Binding a helical surface of formiminotransferase-cyclodeaminase

A surface that mixes exposed nonpolar side chains with charged ones poses a double problem: a binder must cover the nonpolar groups while leaving the charges either paired or in contact with water. The helical site considered here, on formiminotransferase-cyclodeaminase from Alkaliphilus, was of this kind. All structures and binding outcomes described below were computed rather than measured.

Target sequence: MKIADKSIDEFLEDIATKPCTPAGGCVAALCAASSSALMEMVARHTLRNKEASSEVVDFMEEVVHIAASTRKNFLAYMDKDTEAYMKVIDAKDQEGPMEEYHKDSVRVPFEMAREIFRMIDLIRKTTQDGSEILVTDGVAALLMAKVTLNTLVYHIKFNLNYVKDKKFAEHILAQLSLMADEKMPF

Starting minibinder, 64 residues: MYTKKEKRKMLDEAMENINKANDNAYNALMKDPDATDDDIKAAVDNFKQAVDEKKELAAKLAAQ

Co-folded model of the target and the binder:
Amino acid sequence: MKIADKSIDEFLEDIATKPCTPAGGCVAALCAASSSALMEMVARHTLRNKEASSEVVDFMEEVVHIAASTRKNFLAYMDKDTEAYMKVIDAKDQEGPMEEYHKDSVRVPFEMAREIFRMIDLIRKTTQDGSEILVTDGVAALLMAKVTLNTLVYHIKFNLNYVKDKKFAEHILAQLSLMADEKMPF
Amino acid sequence: MYTKKEKRKMLDEAMENINKANDNAYNALMKDPDATDDDIKAAVDNFKQAVDEKKELAAKLAAQ
């Protein structure tokens, strides 16, 4: 059963009361999906304006397609994050590929962070060119995406403590530092 | 002098170059089993260069 098939109320109760999963990574994924949904809403509303230029129409049609795919990817991330965590838990008493499981616990949120990084600029442009009536929804989408990216950076750095491969960790951190604008206080 | 529309288009193209360089670094690190540490470092350096080029462009355009 996919985590996204749960009711919102059931999901939040599971977050609050269950000892292991779902956890903060799933909440971040839902926040990212919600941000993408708000961007999609702004784009779709803008397409209803018959006076919009052909350039704006083409851009907003592209945003709709990207945002719809992206919100589905973020929902799928909820299960990917849980699966990566469970591999670590299930292998605790084994000598097998623990290092690879720890690296996967980094790779999954790193892939999501890359998608959010690309989405932030897209949200900004969508809000700038989009329907003025929905500017507050566009700004909300932008803020949620930035907070989610920062949450994932923290999560990745924490999981890197379990990775012995220092070159892998160094490369991850180098790329993360270029994606995150850390001027916002936490 | 560039118009507001032209400045925006130039910054959009610089951002697309950043996204492409980010993808290349990601793929070298995550998807290429034959990539050496030097290969990955070069890809990340290219990503840094794309970021720096956009910053330079933004500063130049803001000075107009």

In the starting model, binder helix 1 lay along the target from Arg107 to Asp129, while helix 2 faced the stretch from Lys167 to Met179. Each candidate carried one or more swaps in the binder and was compared with the parent, the best design up to that point.

1. K41Y replaced a helix 2 lysine that only grazed the target's His171. Under this swap, predicted affinity moved downward, and the starting design remained the parent. The candidate could not be placed reliably on the target, and the lysine's marginal contact did little to explain the loss.

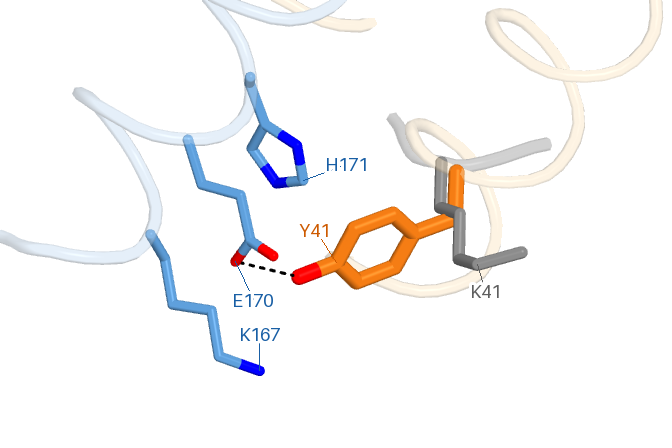
K41Y beside target Lys167, Glu170 and His171, with the old side chain in gray, the new one in orange and the target's residues in blue. Dashes in these pictures mark polar contacts in a single prediction; the description keeps to bonds found in a majority of the models.

2. M15Q+N19L+V44N altered both helices. On helix 1, Met15 had rested against target Phe117 and Asp121, and Asn19 against Arg118; on helix 2, Val44 had touched target Ala174. The substitutions enhanced predicted affinity, and this candidate became the parent. Gln15 kept only the Asp121 contact, Leu19 covered both Phe117 and Arg118, and Asn44 hydrogen-bonded to target His171 and Gln175. Elsewhere, binder Arg8 reached target Gln128, while binder Asn22 lost its hydrogen bonds to Gln175. Nonpolar cover from the leucine and polar pairing by the new asparagine may both have helped, but no swap could be credited individually.

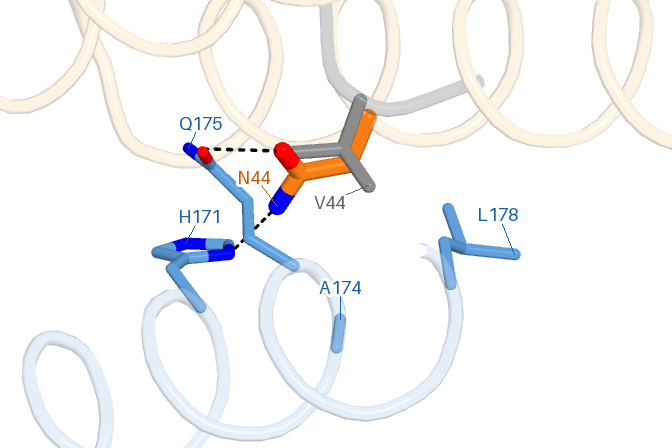
V44N with target His171, Ala174, Gln175 and Leu178.

3. F47Y added a hydroxyl to a helix 2 ring that sat among target Phe117, Gln175, Leu178 and Met179. The predicted effect was much weaker binding, so the parent was retained. No dependable bound arrangement emerged. These largely nonpolar surroundings probably offered the hydroxyl too little room, or no compensation for the water it would have to shed.

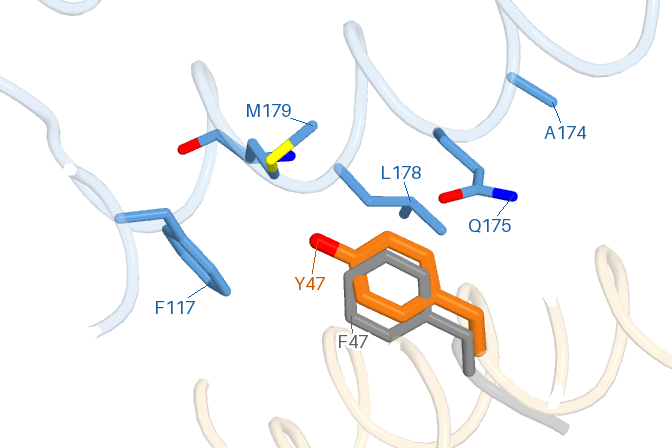
F47Y, overlaid on the parent's pose, among target Phe117, Gln175, Leu178 and Met179.

4. D37Q exchanged a helix 2 aspartate, which lay against target Lys167, for a longer, neutral amide. After this swap, the binder was expected to hold the target far more loosely than the parent did, and Asp37 stayed. The new contacts were uncertain, but a short, negatively charged side chain plausibly suited the neighboring lysine better.

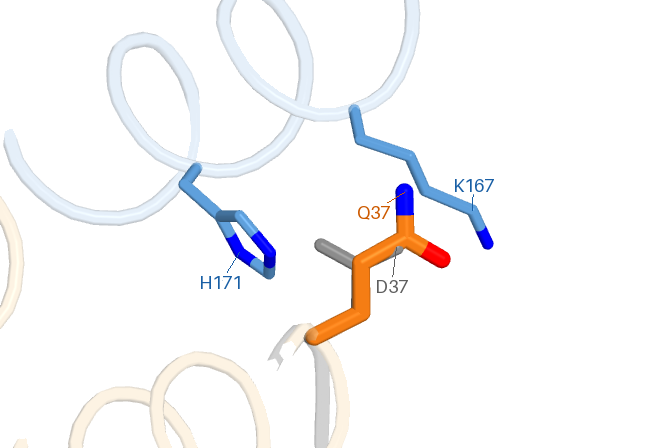
D37Q, superimposed on the parent's pose, near target Lys167 and His171.

5. I40R put arginine in place of a helix 2 isoleucine that leaned on target His171. The mutation severely compromised computed affinity and was not kept. Modelling gave no trustworthy complex. A compact hydrocarbon side chain can sit closely against a histidine ring, and a long, flexible cation was presumably a poor substitute.

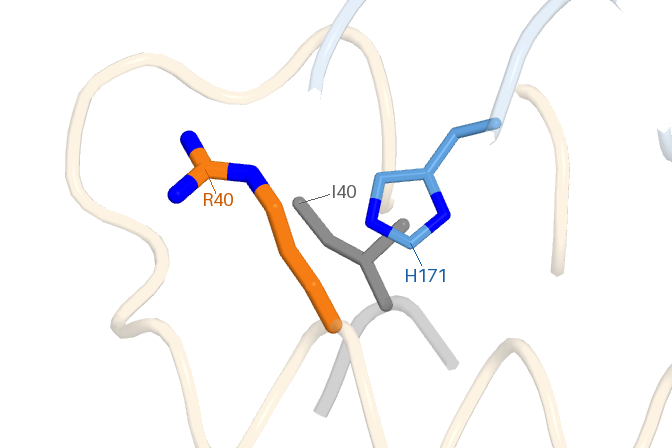
I40R, laid onto the parent's pose, beside target His171.

6. D45E lengthened, by one methylene group, a helix 2 aspartate that had no persistent contact with the target. Under this swap, predicted affinity moved sharply upward, and the candidate became the parent, now carrying M15Q+N19L+V44N+D45E. Glu45 likewise made no lasting contact. Elsewhere, binder Leu19 gained a backbone hydrogen bond with target Arg118, binder Leu29 gained contact with target Phe110, and binder Tyr26 lost a hydrogen bond to target Glu111. Because glutamate favors helices more than aspartate does, the benefit may have come indirectly from a steadier helix 2.

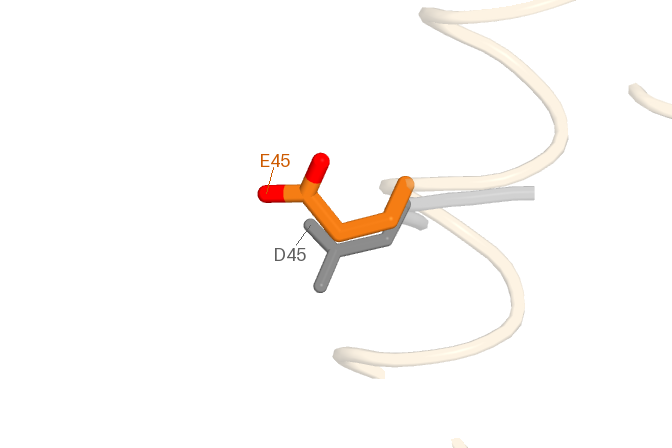
D45E, with no target residue close enough to be drawn.

7. A25Q enlarged a helix 1 alanine that touched target Gln175 and shared a backbone hydrogen bond with it. The substitution greatly reduced predicted affinity, leaving the parent unchanged. The candidate's position on the target was unresolved. A methyl group probably permitted a close approach of the backbone that glutamine obstructed.

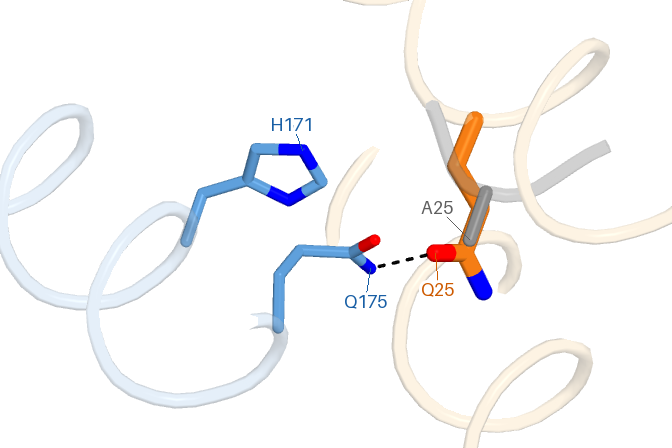
A25Q next to target His171 and Gln175.

8. R8P replaced the helix 1 arginine that formed a salt bridge with target Asp129. The expected effect was that binding became much weaker, and Arg8 was retained. No convincing bound structure was obtained. Proline both removes the positive charge and interrupts helical hydrogen bonding, and either consequence could have been responsible.

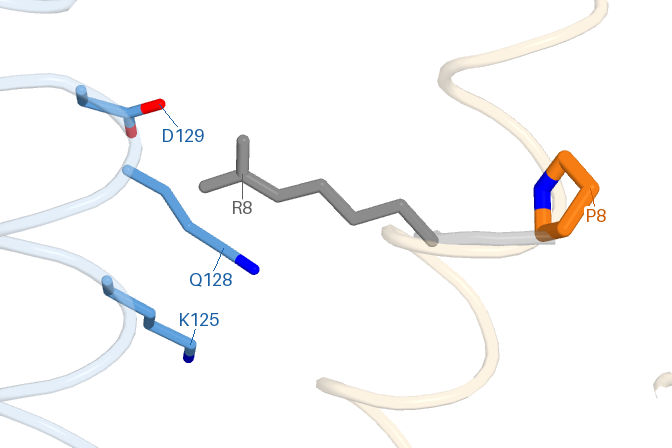
R8P, overlaid on the parent's pose, with target Lys125, Gln128 and Asp129.

9. D23F+K41H+K48L replaced three charged residues. Asp23 on helix 1 had formed salt bridges with target Arg114 and Arg118; on helix 2, Lys41 had brushed target His171 and Lys48 had lain against target Leu178. After these swaps, the binder was predicted to hold on far more loosely than the parent, which was kept. The new contacts could not be established. Depriving two arginines of their counter-charge was a plausible cause, although the helix 2 swaps may also have contributed.

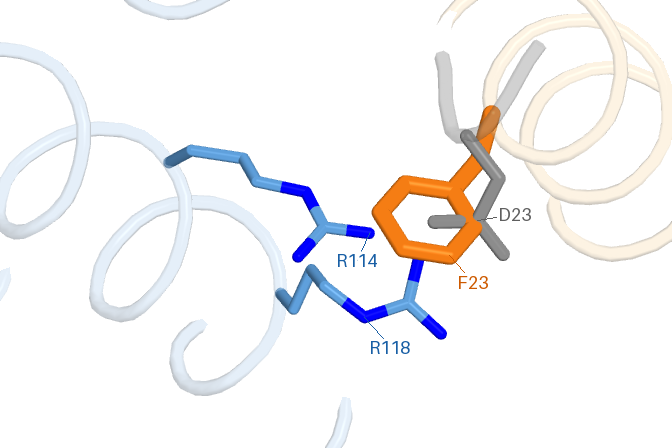
D23F, superimposed on the parent's pose, facing target Arg114 and Arg118.

10. N44H introduced a ring where the helix 2 asparagine hydrogen-bonded to target Gln175. The mutation heavily compromised modelled affinity and was not carried forward. His44 instead touched target Ala174, as the original valine had, and the binder shifted on the target. Binder Asp12 lost its contacts with target Arg124 and Lys125, and binder Leu19 its backbone hydrogen bond with target Arg118. The small amide apparently offered Gln175 a bonding geometry that the bulkier ring did not reproduce.

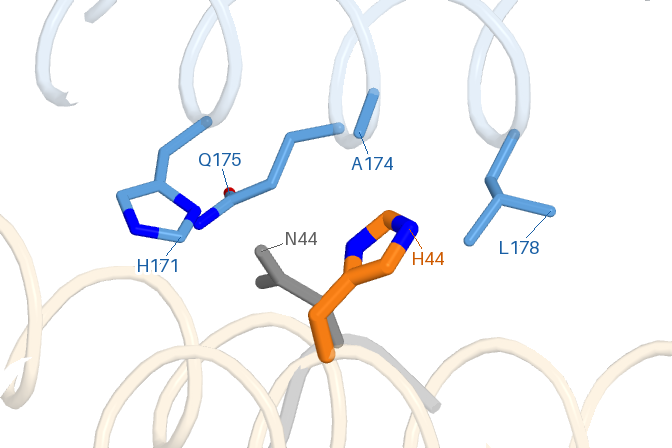
N44H among target His171, Ala174, Gln175 and Leu178.

11. Y26L replaced a helix 1 tyrosine that spanned target Phe110, Glu111 and Arg114 and made a backbone hydrogen bond with Gln175. Under this swap, computed affinity fell steeply, and the parent stood. The candidate had no well-defined placement. Leucine, though nonpolar, probably lacked the reach and flat face needed to lie against both a phenylalanine and an arginine.

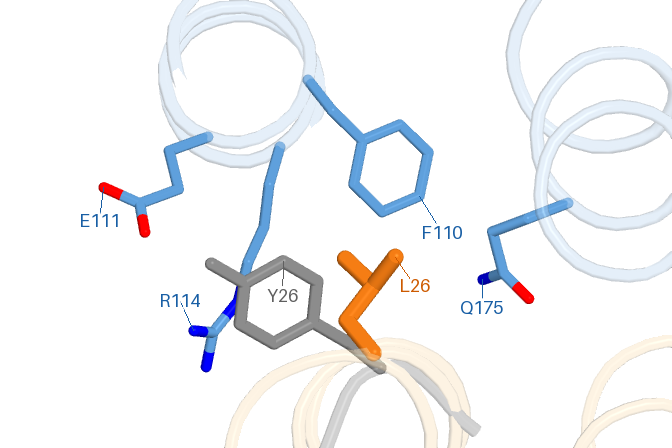
Y26L with target Phe110, Glu111, Arg114 and Gln175.

12. Q15N+N22V+Y26E altered helix 1, where Gln15 had touched target Asp121, Asn22 had touched target Phe117, and Tyr26 had covered the patch around target Phe110. The substitutions markedly reduced predicted affinity, and none was kept. No reliable complex was available to interpret. Glutamate removed the aromatic ring and may have been repelled by target Glu111; a cost for losing the ring would agree with Y26L, but the three effects were not separable.

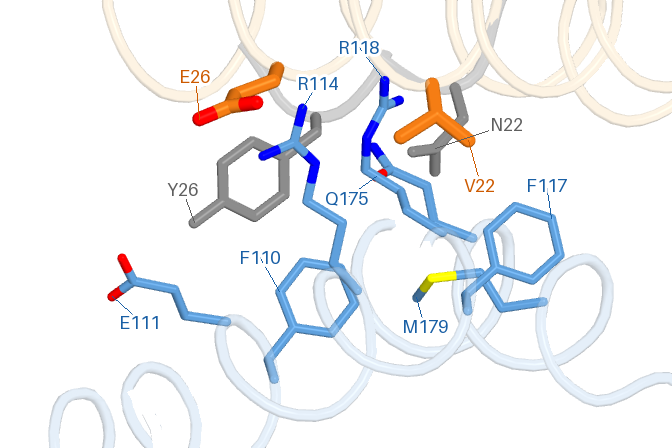
N22V+Y26E, laid onto the parent's pose, near target Phe110, Glu111, Arg114 and Phe117.

13. D12Y replaced a helix 1 aspartate that formed a salt bridge with target Arg124 and lay against Lys125. The predicted effect was far weaker binding, so Asp12 remained. Where the tyrosine would sit was unclear. A bulky neutral ring presumably complemented these two basic residues less well than a carboxylate did.

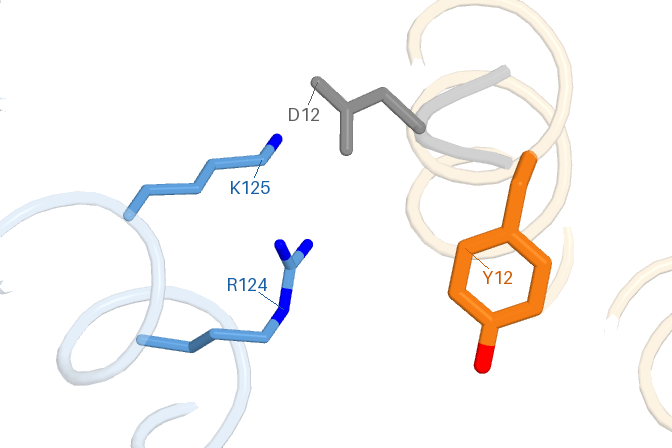
D12Y, overlaid on the parent's pose, beside target Arg124 and Lys125.

14. N22Q lengthened the helix 1 amide that rested on target Phe117. After this swap, the binder was expected to hold the target about as tightly as the parent did, and the parent was retained. Gln22 kept the Phe117 contact and added a hydrogen bond to target Arg118, while binder Asp12 lost its contacts with target Arg124 and Lys125. The gain and losses may have offset one another.

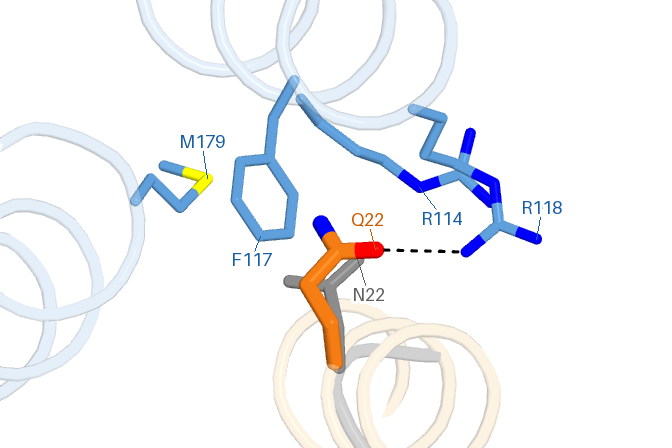
N22Q with target Arg114, Phe117, Arg118 and Met179.

15. Y26T+D37W+I40F changed both helices. Tyr26 on helix 1 had covered target Phe110, Glu111 and Arg114. On helix 2 of this parent, Asp37 had a salt bridge to target Lys167 and a hydrogen bond to His171, which binder Ile40 also touched. The mutations severely compromised predicted affinity and were dropped. The binding mode was indeterminate. Each position had already responded poorly to a different single swap, so any of the three might have contributed.

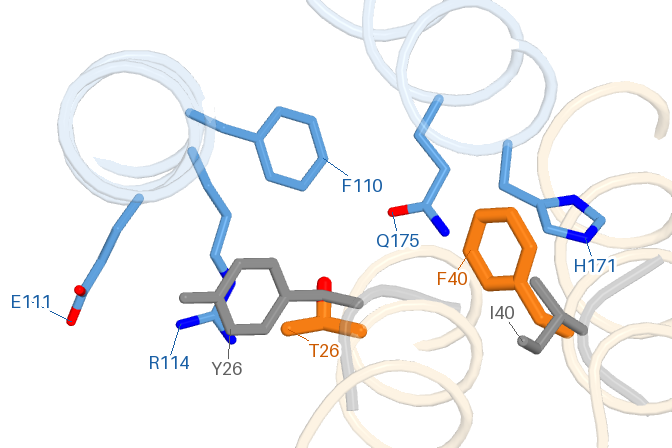
Y26T+I40F, superimposed on the parent's pose, near target Phe110, Glu111, Arg114 and His171.

16. I18V+N27D+M30F altered helix 1, where Ile18 had touched target Phe117, Asn27 had lacked a regular partner, and Met30 had lain against target Arg107 and Phe110. Under these swaps, predicted affinity scarcely moved, and the parent stayed. Val18 still met Phe117, Asp27 remained unengaged, and Phe30 extended the methionine's contacts to target Phe168 and Ile172. Binder Lys5 gained a salt bridge with target Glu55, but binder Arg8 came against the like-charged target Lys125. Binder Asp12 also lost its contacts with target Arg124 and Lys125, and binder Leu19 its backbone hydrogen bond with Arg118. Broader nonpolar contact may have been cancelled by these polar costs.

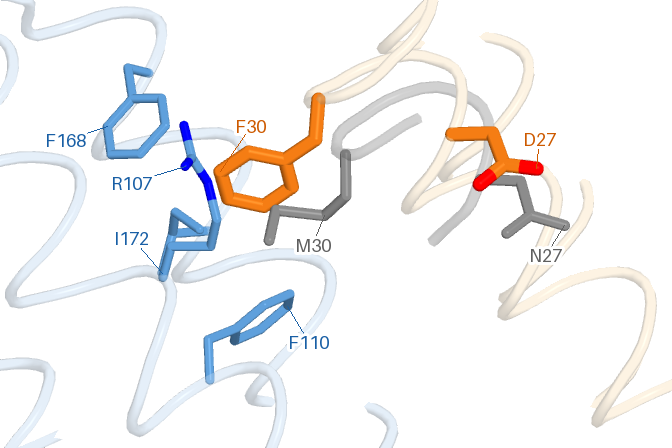
N27D+M30F with target Arg107, Phe110, Phe168 and Ile172.

The best design overall was candidate 6, carrying M15Q+N19L+V44N+D45E. It was predicted to bind far more strongly than the starting design, and its interface was modelled with confidence.

Final sequence: MYTKKEKRKMLDEAQENILKANDNAYNALMKDPDATDDDIKAANENFKQAVDEKKELAAKLAAQ

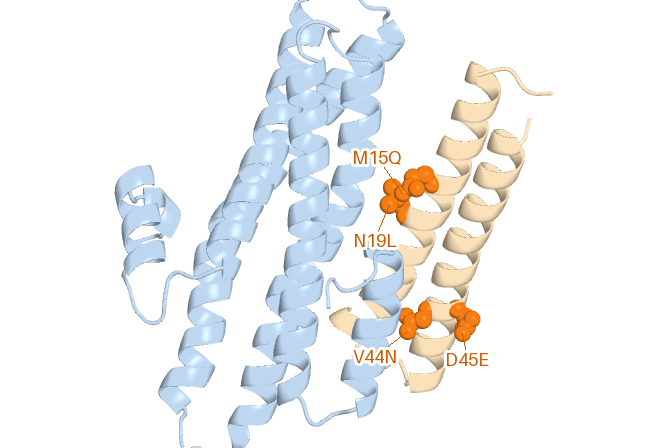
The whole final complex, with the target in pale blue, the binder in pale orange and the side chains that differ from the start as orange spheres.

The predictions favored a binder with an aromatic center: Tyr26 across target Phe110 and Arg114, and Phe47 against target Phe117, Leu178 and Met179. Nonpolar side chains at binder positions 18, 19, 29, 30 and 40 extended this cover. Near target Gln175, they favored a small residue at 25 and a short hydrogen-bonding amide at 44. Complementary charges surrounded the center, with binder Arg8 opposite target Asp129, Asp12 opposite Arg124, Asp23 opposite Arg114 and Arg118, and Asp37 opposite Lys167. Outside the contact surface, glutamate was strongly preferred to aspartate at 45.

Glutamine was tolerated at binder position 22, as were the combined swaps at 18, 27 and 30, although their added contacts brought no net predicted gain. The predictions argued against removing the paired charges, placing proline in helix 1, enlarging residue 25 or 44, or giving up the ring at 26, and also against arginine at 40 and tyrosine at 41 or 47.